# Editing a minibinder against a DUF2507 domain-containing protein

The target, a DUF2507 domain-containing protein from Bacillaceae: MMNGNDILKTPGNISGFGYELLRNDLLSELLGKEQHDILYWAGKMIARKYPLATFEEIIEFFESAGWGTLTVVEEKKQEVHFVLTSELVTYRNQHKKDVSYQLEAGFLAMQIQQQIDVIAETYEEQSKRSDKVKFQVKWDLKDPVTKK

The starting binder: SDEKAKKLLRVMIKLSKELIKNKRMRPRMKKLFRKLIKRLKKILKANDSEELAKAFAKLRIVAIVVKDEMNEAGVESPLYDQVIDVLNQ

Co-folded model of the target and the binder:
Amino acid sequence: MMNGNDILKTPGNISGFGYELLRNDLLSELLGKEQHDILYWAGKMIARKYPLATFEEIIEFFESAGWGTLTVVEEKKQEVHFVLTSELVTYRNQHKKDVSYQLEAGFLAMQIQQQIDVIAETYEEQSKRSDKVKFQVKWDLKDPVTKK
Amino acid sequence: SDEKAKKLLRVMIKLSKELIKNKRMRPRMKKLFRKLIKRLKKILKANDSEELAKAFAKLRIVAIVVKDEMNEAGVESPLYDQVIDVLNQ
Repeated sequence: MMNGNDILKTPGNISGFGYELLRNDLLSELLGKEQHDILYWAGKMIARKYPLATFEEIIEFFESAGWGTLTVVEEKKQEVHFVLTSELVTYRNQHKKDVSYQLEAGFLAMQIQQQIDVIAETYEEQSKRSDKVKFQVKWDLKDPVTKK
Repeated sequence: SDEKAKKLLRVMIKLSKELIKNKRMRPRMKKLFRKLIKRLKKILKANDSEELAKAFAKLRIVAIVVKDEMNEAGVESPLYDQVIDVLNQ
């Protein structure tokens, strides 16, 4: 569900086609073979612009950004697992080749890193059933952030 | 120009090789650097003006990514300054 902040801060709504045109067609053309690595970094950059304090805030940001429904499915001492679902995820996995969620992966990595102050990395795993994307965010408590 | 683009590709390869050896650089970034070196060497060998121009434009974006990752790791290199100098010529 969109919340009141999204409506108040951003005028109107964008069609799913318009979003896909920019996200998966235009960016793919401009970034080429390096796109997945660049998108991971872009996700980290977005997270620095919009730092979030809790997993709940991250989940709400995914909804607000139109990225889909993010669910925490497992929490461990040095990792957390998320699952992402949406109509767009289902559509892309069924109709598109070379689908990647590195933008979201990088965003999660930097959000968690900012919350726990240690270096974090996200590993993306796509479901063969084509309706889910899994993210494994992992960190090592011996890798503190050098500065910020 | 083709010569400016070739200069940029060569400096970026040098920087990438240096950063791969740095213990502070994340393994994910070292993997990116290895792929980048391989691709840039192919482009230099082919010596095609269109491919050189495309590489030059893309390396502006890559340089931003590299700087951000260097800052996060606390890494500095005079080779990065050379990359920026070539980009700004």

All structures and changes in binding described here are computed predictions, not measurements.

## Trial 1

Does changing Ile64 to Ala give the binder better predicted affinity than the baseline (the best design so far, here the starting one)?

No, about equal affinity. Ile64, in the binder's third helix, rests against the target's Trp41, which the shorter alanine only grazes. That hydrophobic contact seems dispensable, but the baseline keeps Ile64.

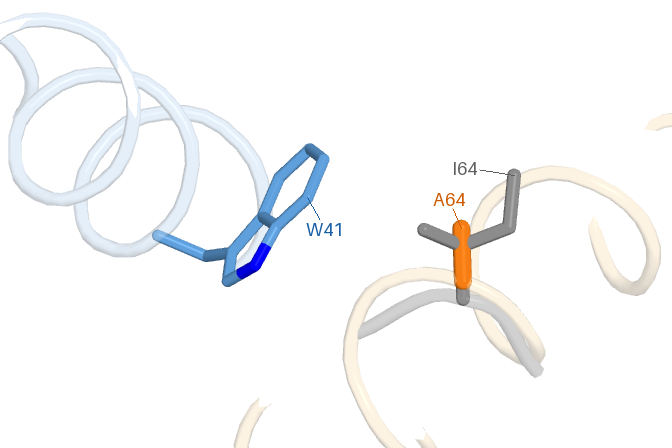
Ile64 to Ala beside the target's Trp41, with the old side chain gray, the new one orange and target residues blue. Each close-up shows one of several predicted models, with close polar atoms joined by dashes; some don't hold up in repeat predictions, and the text doesn't count them.

## Trial 2

Is the Lys58 to Tyr variant predicted to bind better than the baseline, worse, or the same?

About the same. This third-helix position trades a salt bridge with the target's Glu34 for contact with its Ile38. Binder residues Arg28 and Met29 gain contacts around the target's Trp41, while Ile61, Ile64 and Asp68 lose contacts. The changes may cancel out, and Lys58 stays.

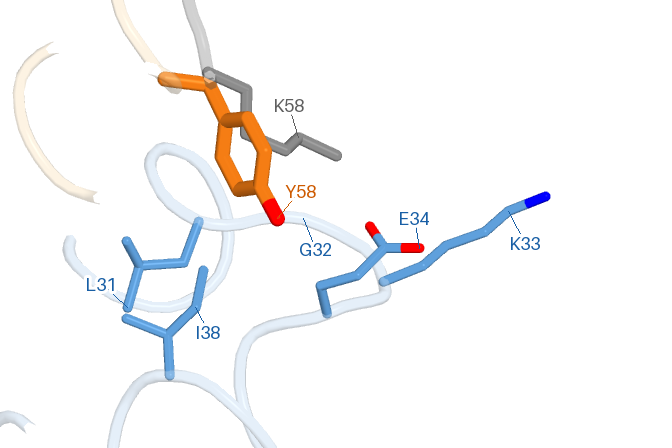
Lys58 to Tyr, with the target's Leu31, Glu34 and Ile38.

## Trial 3

With Arg39 changed to Lys and Asp68 to Glu, does the binder outperform the baseline in predicted binding?

No, it underperforms. Lys39, in the second helix, preserves the salt bridge to the target's Glu34. Glu68, in the third, still touches the target's Trp41 but loses aspartate's hydrogen bond to it and the salt bridge to Arg48. The longer acid is the likelier culprit, though neither edit is tested alone. Both are dropped.

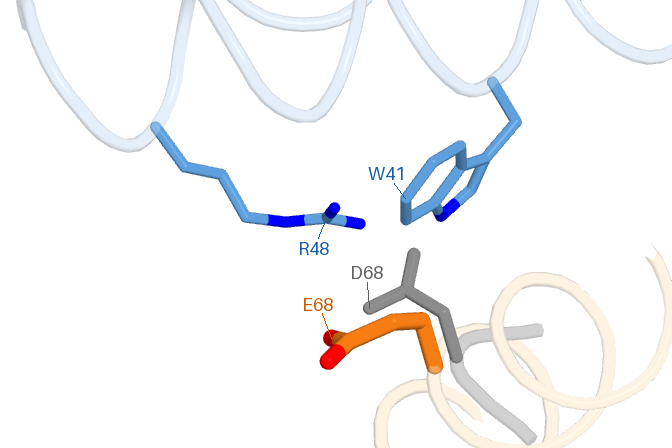
Asp68 to Glu, with the target's Trp41 and Arg48.

## Trial 4

Do Glu51 to Ala and Ile84 to Glu together improve on the baseline's predicted affinity?

Yes, they improve it. Neither position, in the binder's third and fourth helices respectively, touches the target steadily before or after. Contacts do not explain the gain, and neither edit can claim it alone. Both enter the baseline.

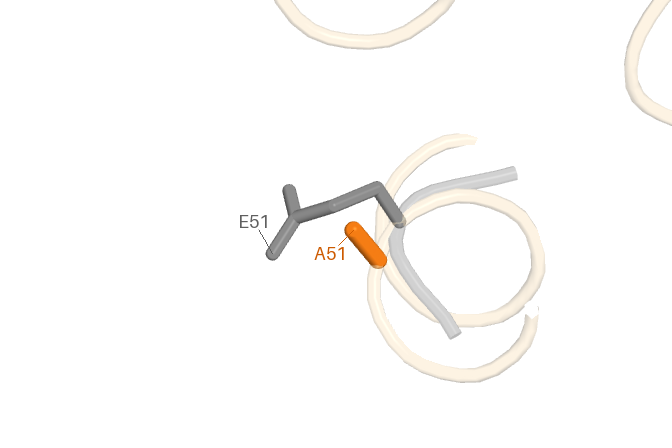
Glu51 to Ala, with no target residue near enough to draw.

## Trial 5

Is predicted binding better, worse, or the same with Leu32 changed to Ser?

Worse. Leu32, in the binder's second helix, lies against the target's Asp37, and serine hydrogen-bonds to that residue instead. A small hydroxyl that could equally bond to water probably cannot make up for the surface leucine covers. Leu32 stays.

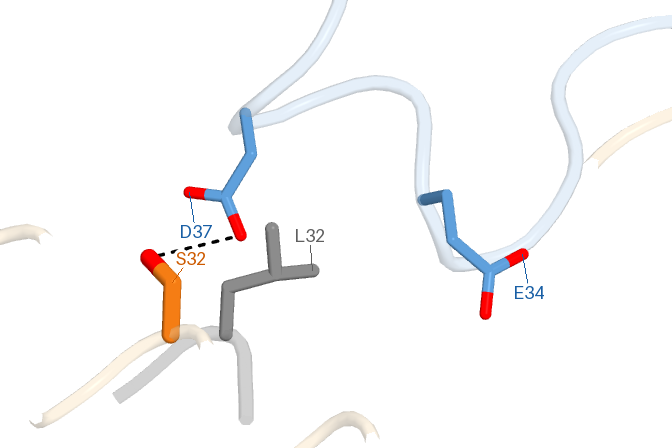
Leu32 to Ser, with the target's Glu34 and Asp37.

## Trial 6

Is the Val62 to Leu variant predicted to outperform the baseline at binding?

No, they perform alike. Valine, in the binder's third helix, just brushes the target's Ile38, while the longer leucine settles against it. The hydrophobic pairing is reasonable but apparently adds little, so Val62 remains.

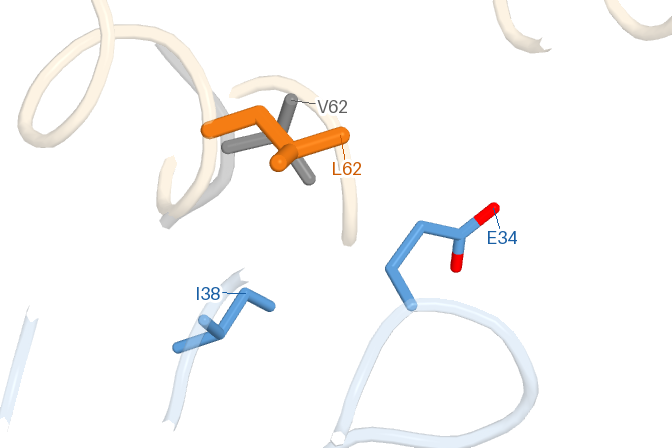
Val62 to Leu, with the target's Glu34 and Ile38.

## Trial 7

Do Ser16 to Tyr and Ile64 to Ala give the binder better predicted affinity than the baseline has?

Yes, better affinity. Position 16, in the first helix, has no steady target contact either way. Ala64 gives up isoleucine's contact with the target's Trp41 and only skims Met45. The binder's Arg26 and Arg28 now lie against Trp41. Arg26 also gains a salt bridge to the target's Asp143 and escapes the like charge of Lys44, while losing hydrogen bonds to Gln113 and the Ala120 backbone.

This rearrangement may account for the gain. Ala64 alone made little difference on an earlier baseline, but Tyr16 is never tested alone, so the credit goes to the pair. Both are carried forward.

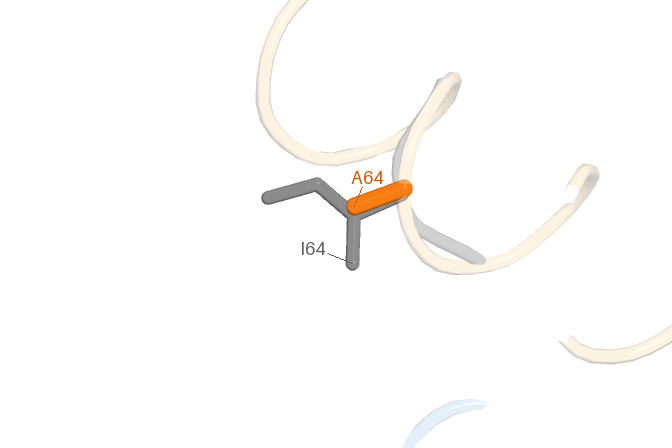
Ile64 to Ala, with the old binder laid onto the new pose and no target residue near enough to draw.

## Trial 8

Is the Met29 to Gln variant better than the baseline, worse, or the same in predicted binding?

Far worse. Both side chains reach from the binder's second helix to the target's Trp41, but with glutamine, the binder's Arg26 and Arg28 lose contact with that ring. A salt bridge gained between binder Glu69 and target Lys44 does not compensate. A polar amide probably suits this aromatic surface less well than methionine, which is retained.

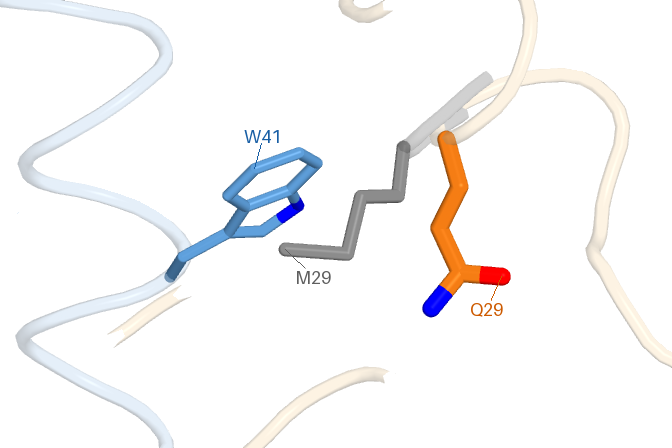
Met29 to Gln, with the target's Trp41.

## Trial 9

Does a variant with Lys35 to Glu and Glu69 to Leu outperform the baseline in predicted binding?

No, it falls far short. In the baseline, Lys35 forms a salt bridge with the target's Asp37, while Glu69 touches the target's Trp41 and pairs with Arg48. The variant cannot be placed reliably on the target, so its contacts are unknown. Putting an acid opposite Asp37 and removing a partner of Arg48 could each do harm. Neither edit is kept.

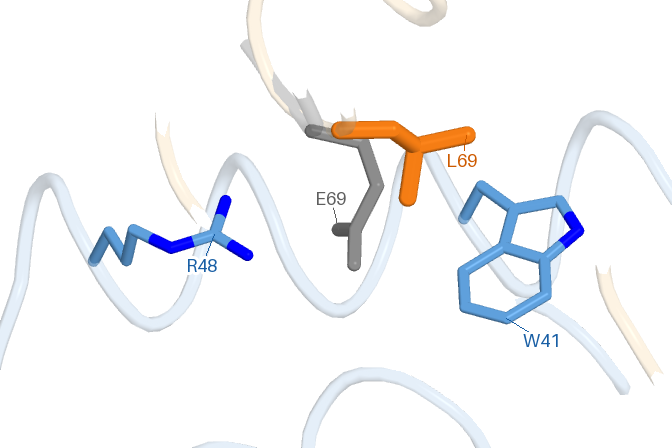
Glu69 to Leu, with the target's Trp41 and Arg48.

## Trial 10

Does changing Arg28 to Leu raise predicted affinity above the baseline's?

No, it lowers it greatly. From the binder's second helix, Arg28 lies against the target's Tyr40 and Trp41, forms a salt bridge with Glu121, and hydrogen-bonds to Tyr40, Gln102 and the Thr122 backbone. Leucine keeps only the Trp41 contact, and the binder's Arg26 and Arg39 also lose contacts. The site appears to need arginine's reach and charged, hydrogen-bonding tip, so Arg28 stays.

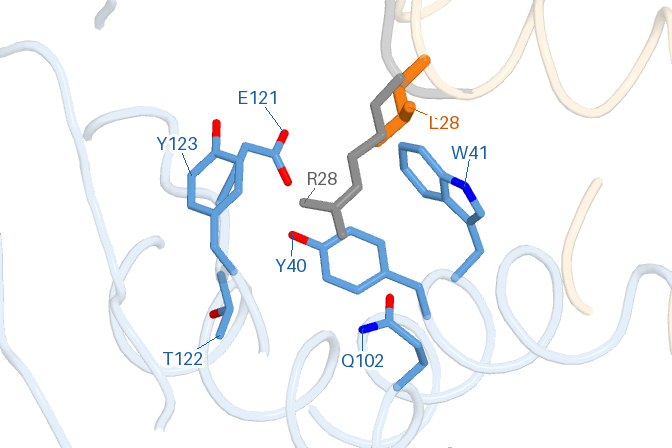
Arg28 to Leu, with the target's Tyr40, Trp41, Gln102, Glu121 and Thr122.

## Trial 11

Is the Arg39 to Trp variant expected to bind better than the baseline, worse, or the same?

Much worse. The binder's Arg39 lies against the target's Lys33 and Glu34, close to the like charge of the first but salt-bridged to the second. With tryptophan, no dependable binding arrangement emerges. A bulky neutral ring presumably fits this charged loop poorly, and the edit is discarded.

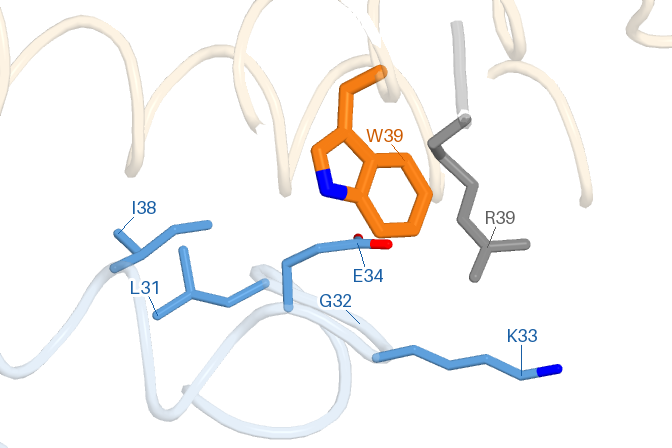
Arg39 to Trp, with the variant laid onto the earlier design's pose near the target's Lys33 and Glu34.

## Trial 12

Does the Gly74 to Lys variant outperform the baseline in predicted binding?

Yes, it outperforms. Neither residue at this binder loop position makes steady contact with the target. The added charge or a less flexible loop might matter, but the contacts offer no explanation. Lys74 joins the baseline.

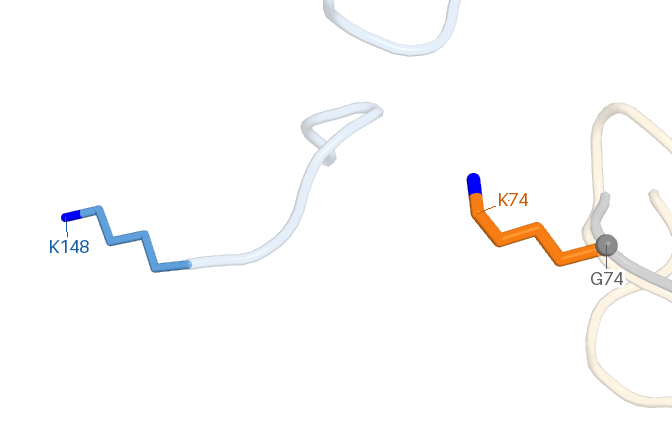
Gly74 to Lys, with the target's Lys148.

## Trial 13

Does changing Lys35 to Gln give better predicted affinity than the baseline has?

No, far poorer affinity. The salt bridge from this second-helix position to the target's Asp37 becomes a neutral hydrogen bond, and the binder's Leu32 loses contact with the target's Glu34. Together with trial 9, this suggests that the acidic patch wants a positive charge here. Lys35 stays.

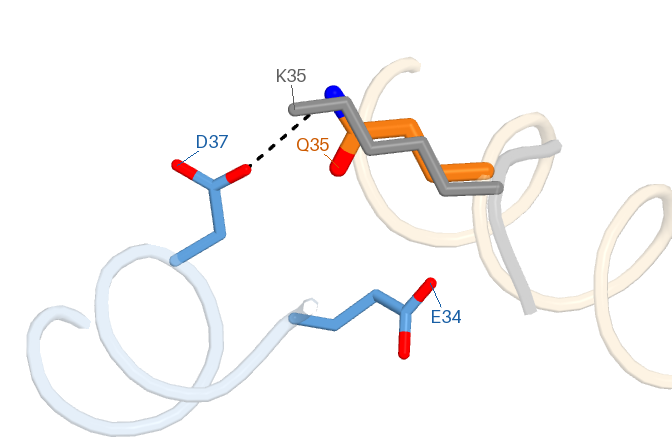
Lys35 to Gln, with the target's Glu34 and Asp37.

## Trial 14

Is predicted binding better, worse, or the same with Glu69 changed to Tyr?

Far worse. Tyrosine, in the binder's third helix, still touches the target's Trp41 but cannot form glutamate's salt bridge with Arg48. The binder's Val62 also loses contact with the target's Ile38. As with leucine in trial 9, the missing negative charge is a plausible cause. Glu69 is retained.

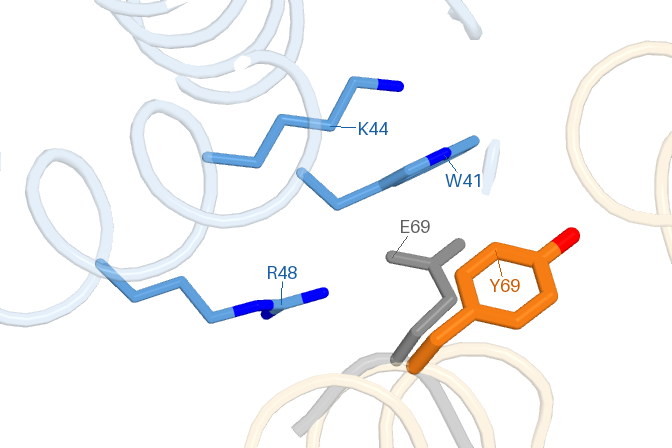
Glu69 to Tyr, with the target's Trp41, Lys44 and Arg48.

## Trial 15

With Ala51 changed to Glu and Lys74 to Gly, is the binder predicted to outperform the baseline?

No, it underperforms. Both edits restore starting residues, and neither position contacts the target steadily, although the binder's Leu32 and Arg39 lose close contact with the target's Glu34. Given trial 12, removing Lys74 could be enough to explain the drop, so the role of position 51 remains open. Ala51 and Lys74 stay.

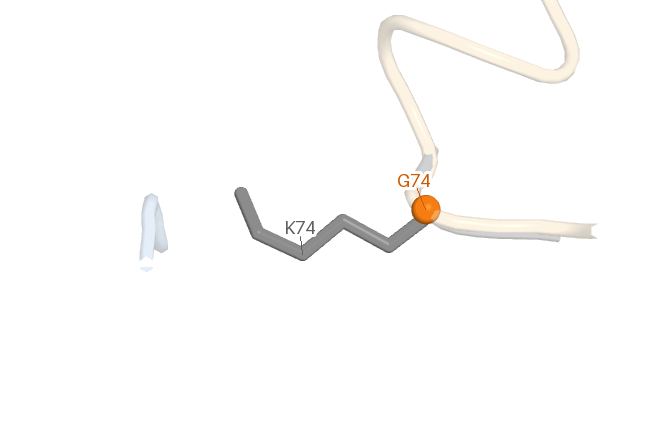
Lys74 to Gly, with no target residue near enough to draw.

## Trial 16

Do Arg28 to Val and Lys58 to Glu improve on the baseline's predicted affinity?

No, affinity is far poorer, and the variant has no trustworthy modelled position on the target. Valine lacks the reach and polar tip behind Arg28's network. Lys58 had rested against the target's Leu31, hydrogen-bonded to its backbone and paired with Glu34, which glutamate would likely repel. Losing Arg28 was already costly in trial 10, so the harm from Glu58 is uncertain. Both edits are dropped.

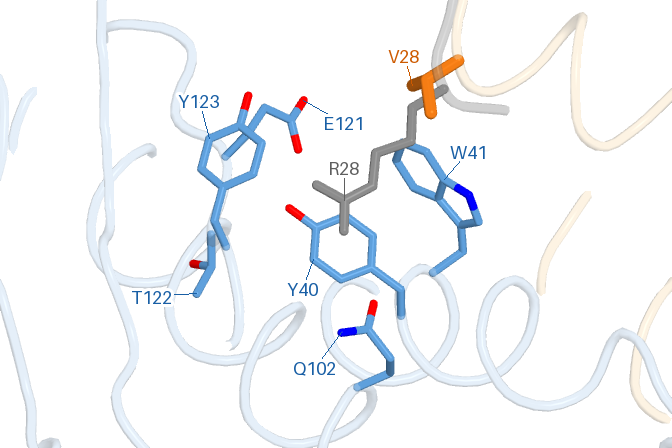
Arg28 to Val, with the target's Tyr40, Trp41, Gln102, Glu121 and Thr122.

## Trial 17

Is the Leu59 to Gly variant predicted to bind better than the baseline, worse, or the same?

Better. Neither residue at this third-helix position touches the target steadily, so contacts do not account for the result. Glycine usually destabilizes helices, which makes this a poor basis for a general rule. Gly59 is carried forward.

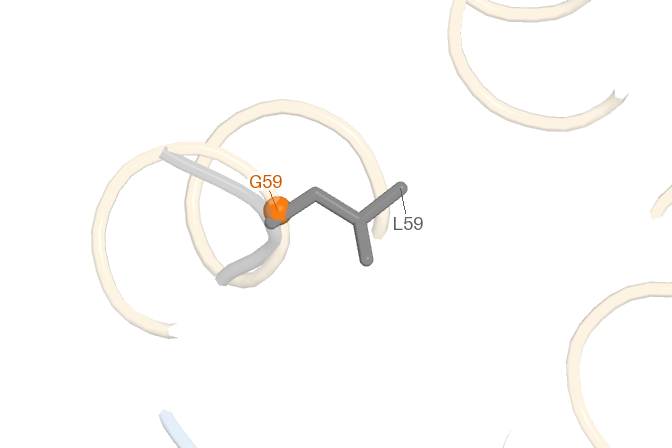
Leu59 to Gly, with no target residue near enough to draw.

## What this target wants from a binder

The best design comes from trial 17 and carries Ser16 to Tyr, Glu51 to Ala, Leu59 to Gly, Ile64 to Ala, Gly74 to Lys and Ile84 to Glu. It is predicted to bind far better than the starting design, with a confidently modelled interface.

Its sequence: SDEKAKKLLRVMIKLYKELIKNKRMRPRMKKLFRKLIKRLKKILKANDSEALAKAFAKGRIVAAVVKDEMNEAKVESPLYDQVEDVLNQ

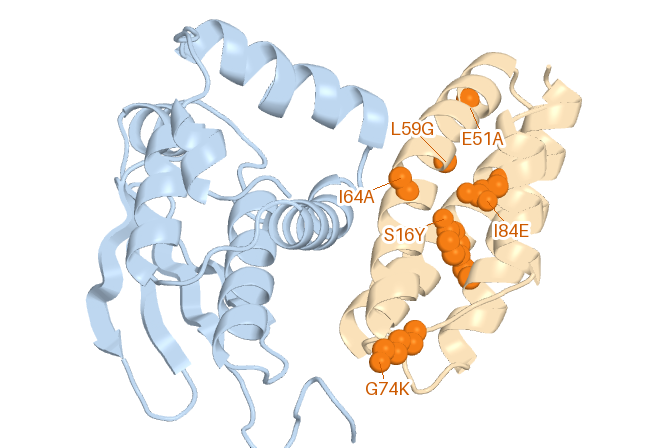
The final complex, with the target pale blue, the binder pale orange and side chains that differ from the start as orange spheres.

The predictions favor a binder that surrounds the target's Trp41 with nonpolar surface and matches the charges around it. The binder's Met29 and Val65 meet that ring, as do Arg26, Arg28 and Glu69. Arg28 also hydrogen-bonds to the target's Tyr40, Gln102 and Thr122 backbone, while Arg26 pairs with Glu121 and Asp143. Binder residues Leu32, Ile61 and Val62 extend the nonpolar contact across the target's Leu30, Leu31 and Ile38.

Positive side chains are favored opposite the target's acids: binder Lys35 at Asp37, and Arg39 at Glu34. Lys58 also pairs with Glu34, though tyrosine was tolerated there on the starting design. The target's Arg48 draws the binder's acidic Asp68, Glu69 and Glu72.

The predictions argue against shorter hydrophobic residues at binder position 28, polar replacements at 29 or 32, loss of charge at 35 or 69, and a bulky aromatic at 39. Extra bulk at 62 brings no clear benefit, and 64 can be small. All the retained edits lie where the final design has no firm target contact, so the predictions favor preserving the interface's charged and hydrophobic anchors while exploring the positions around and behind them.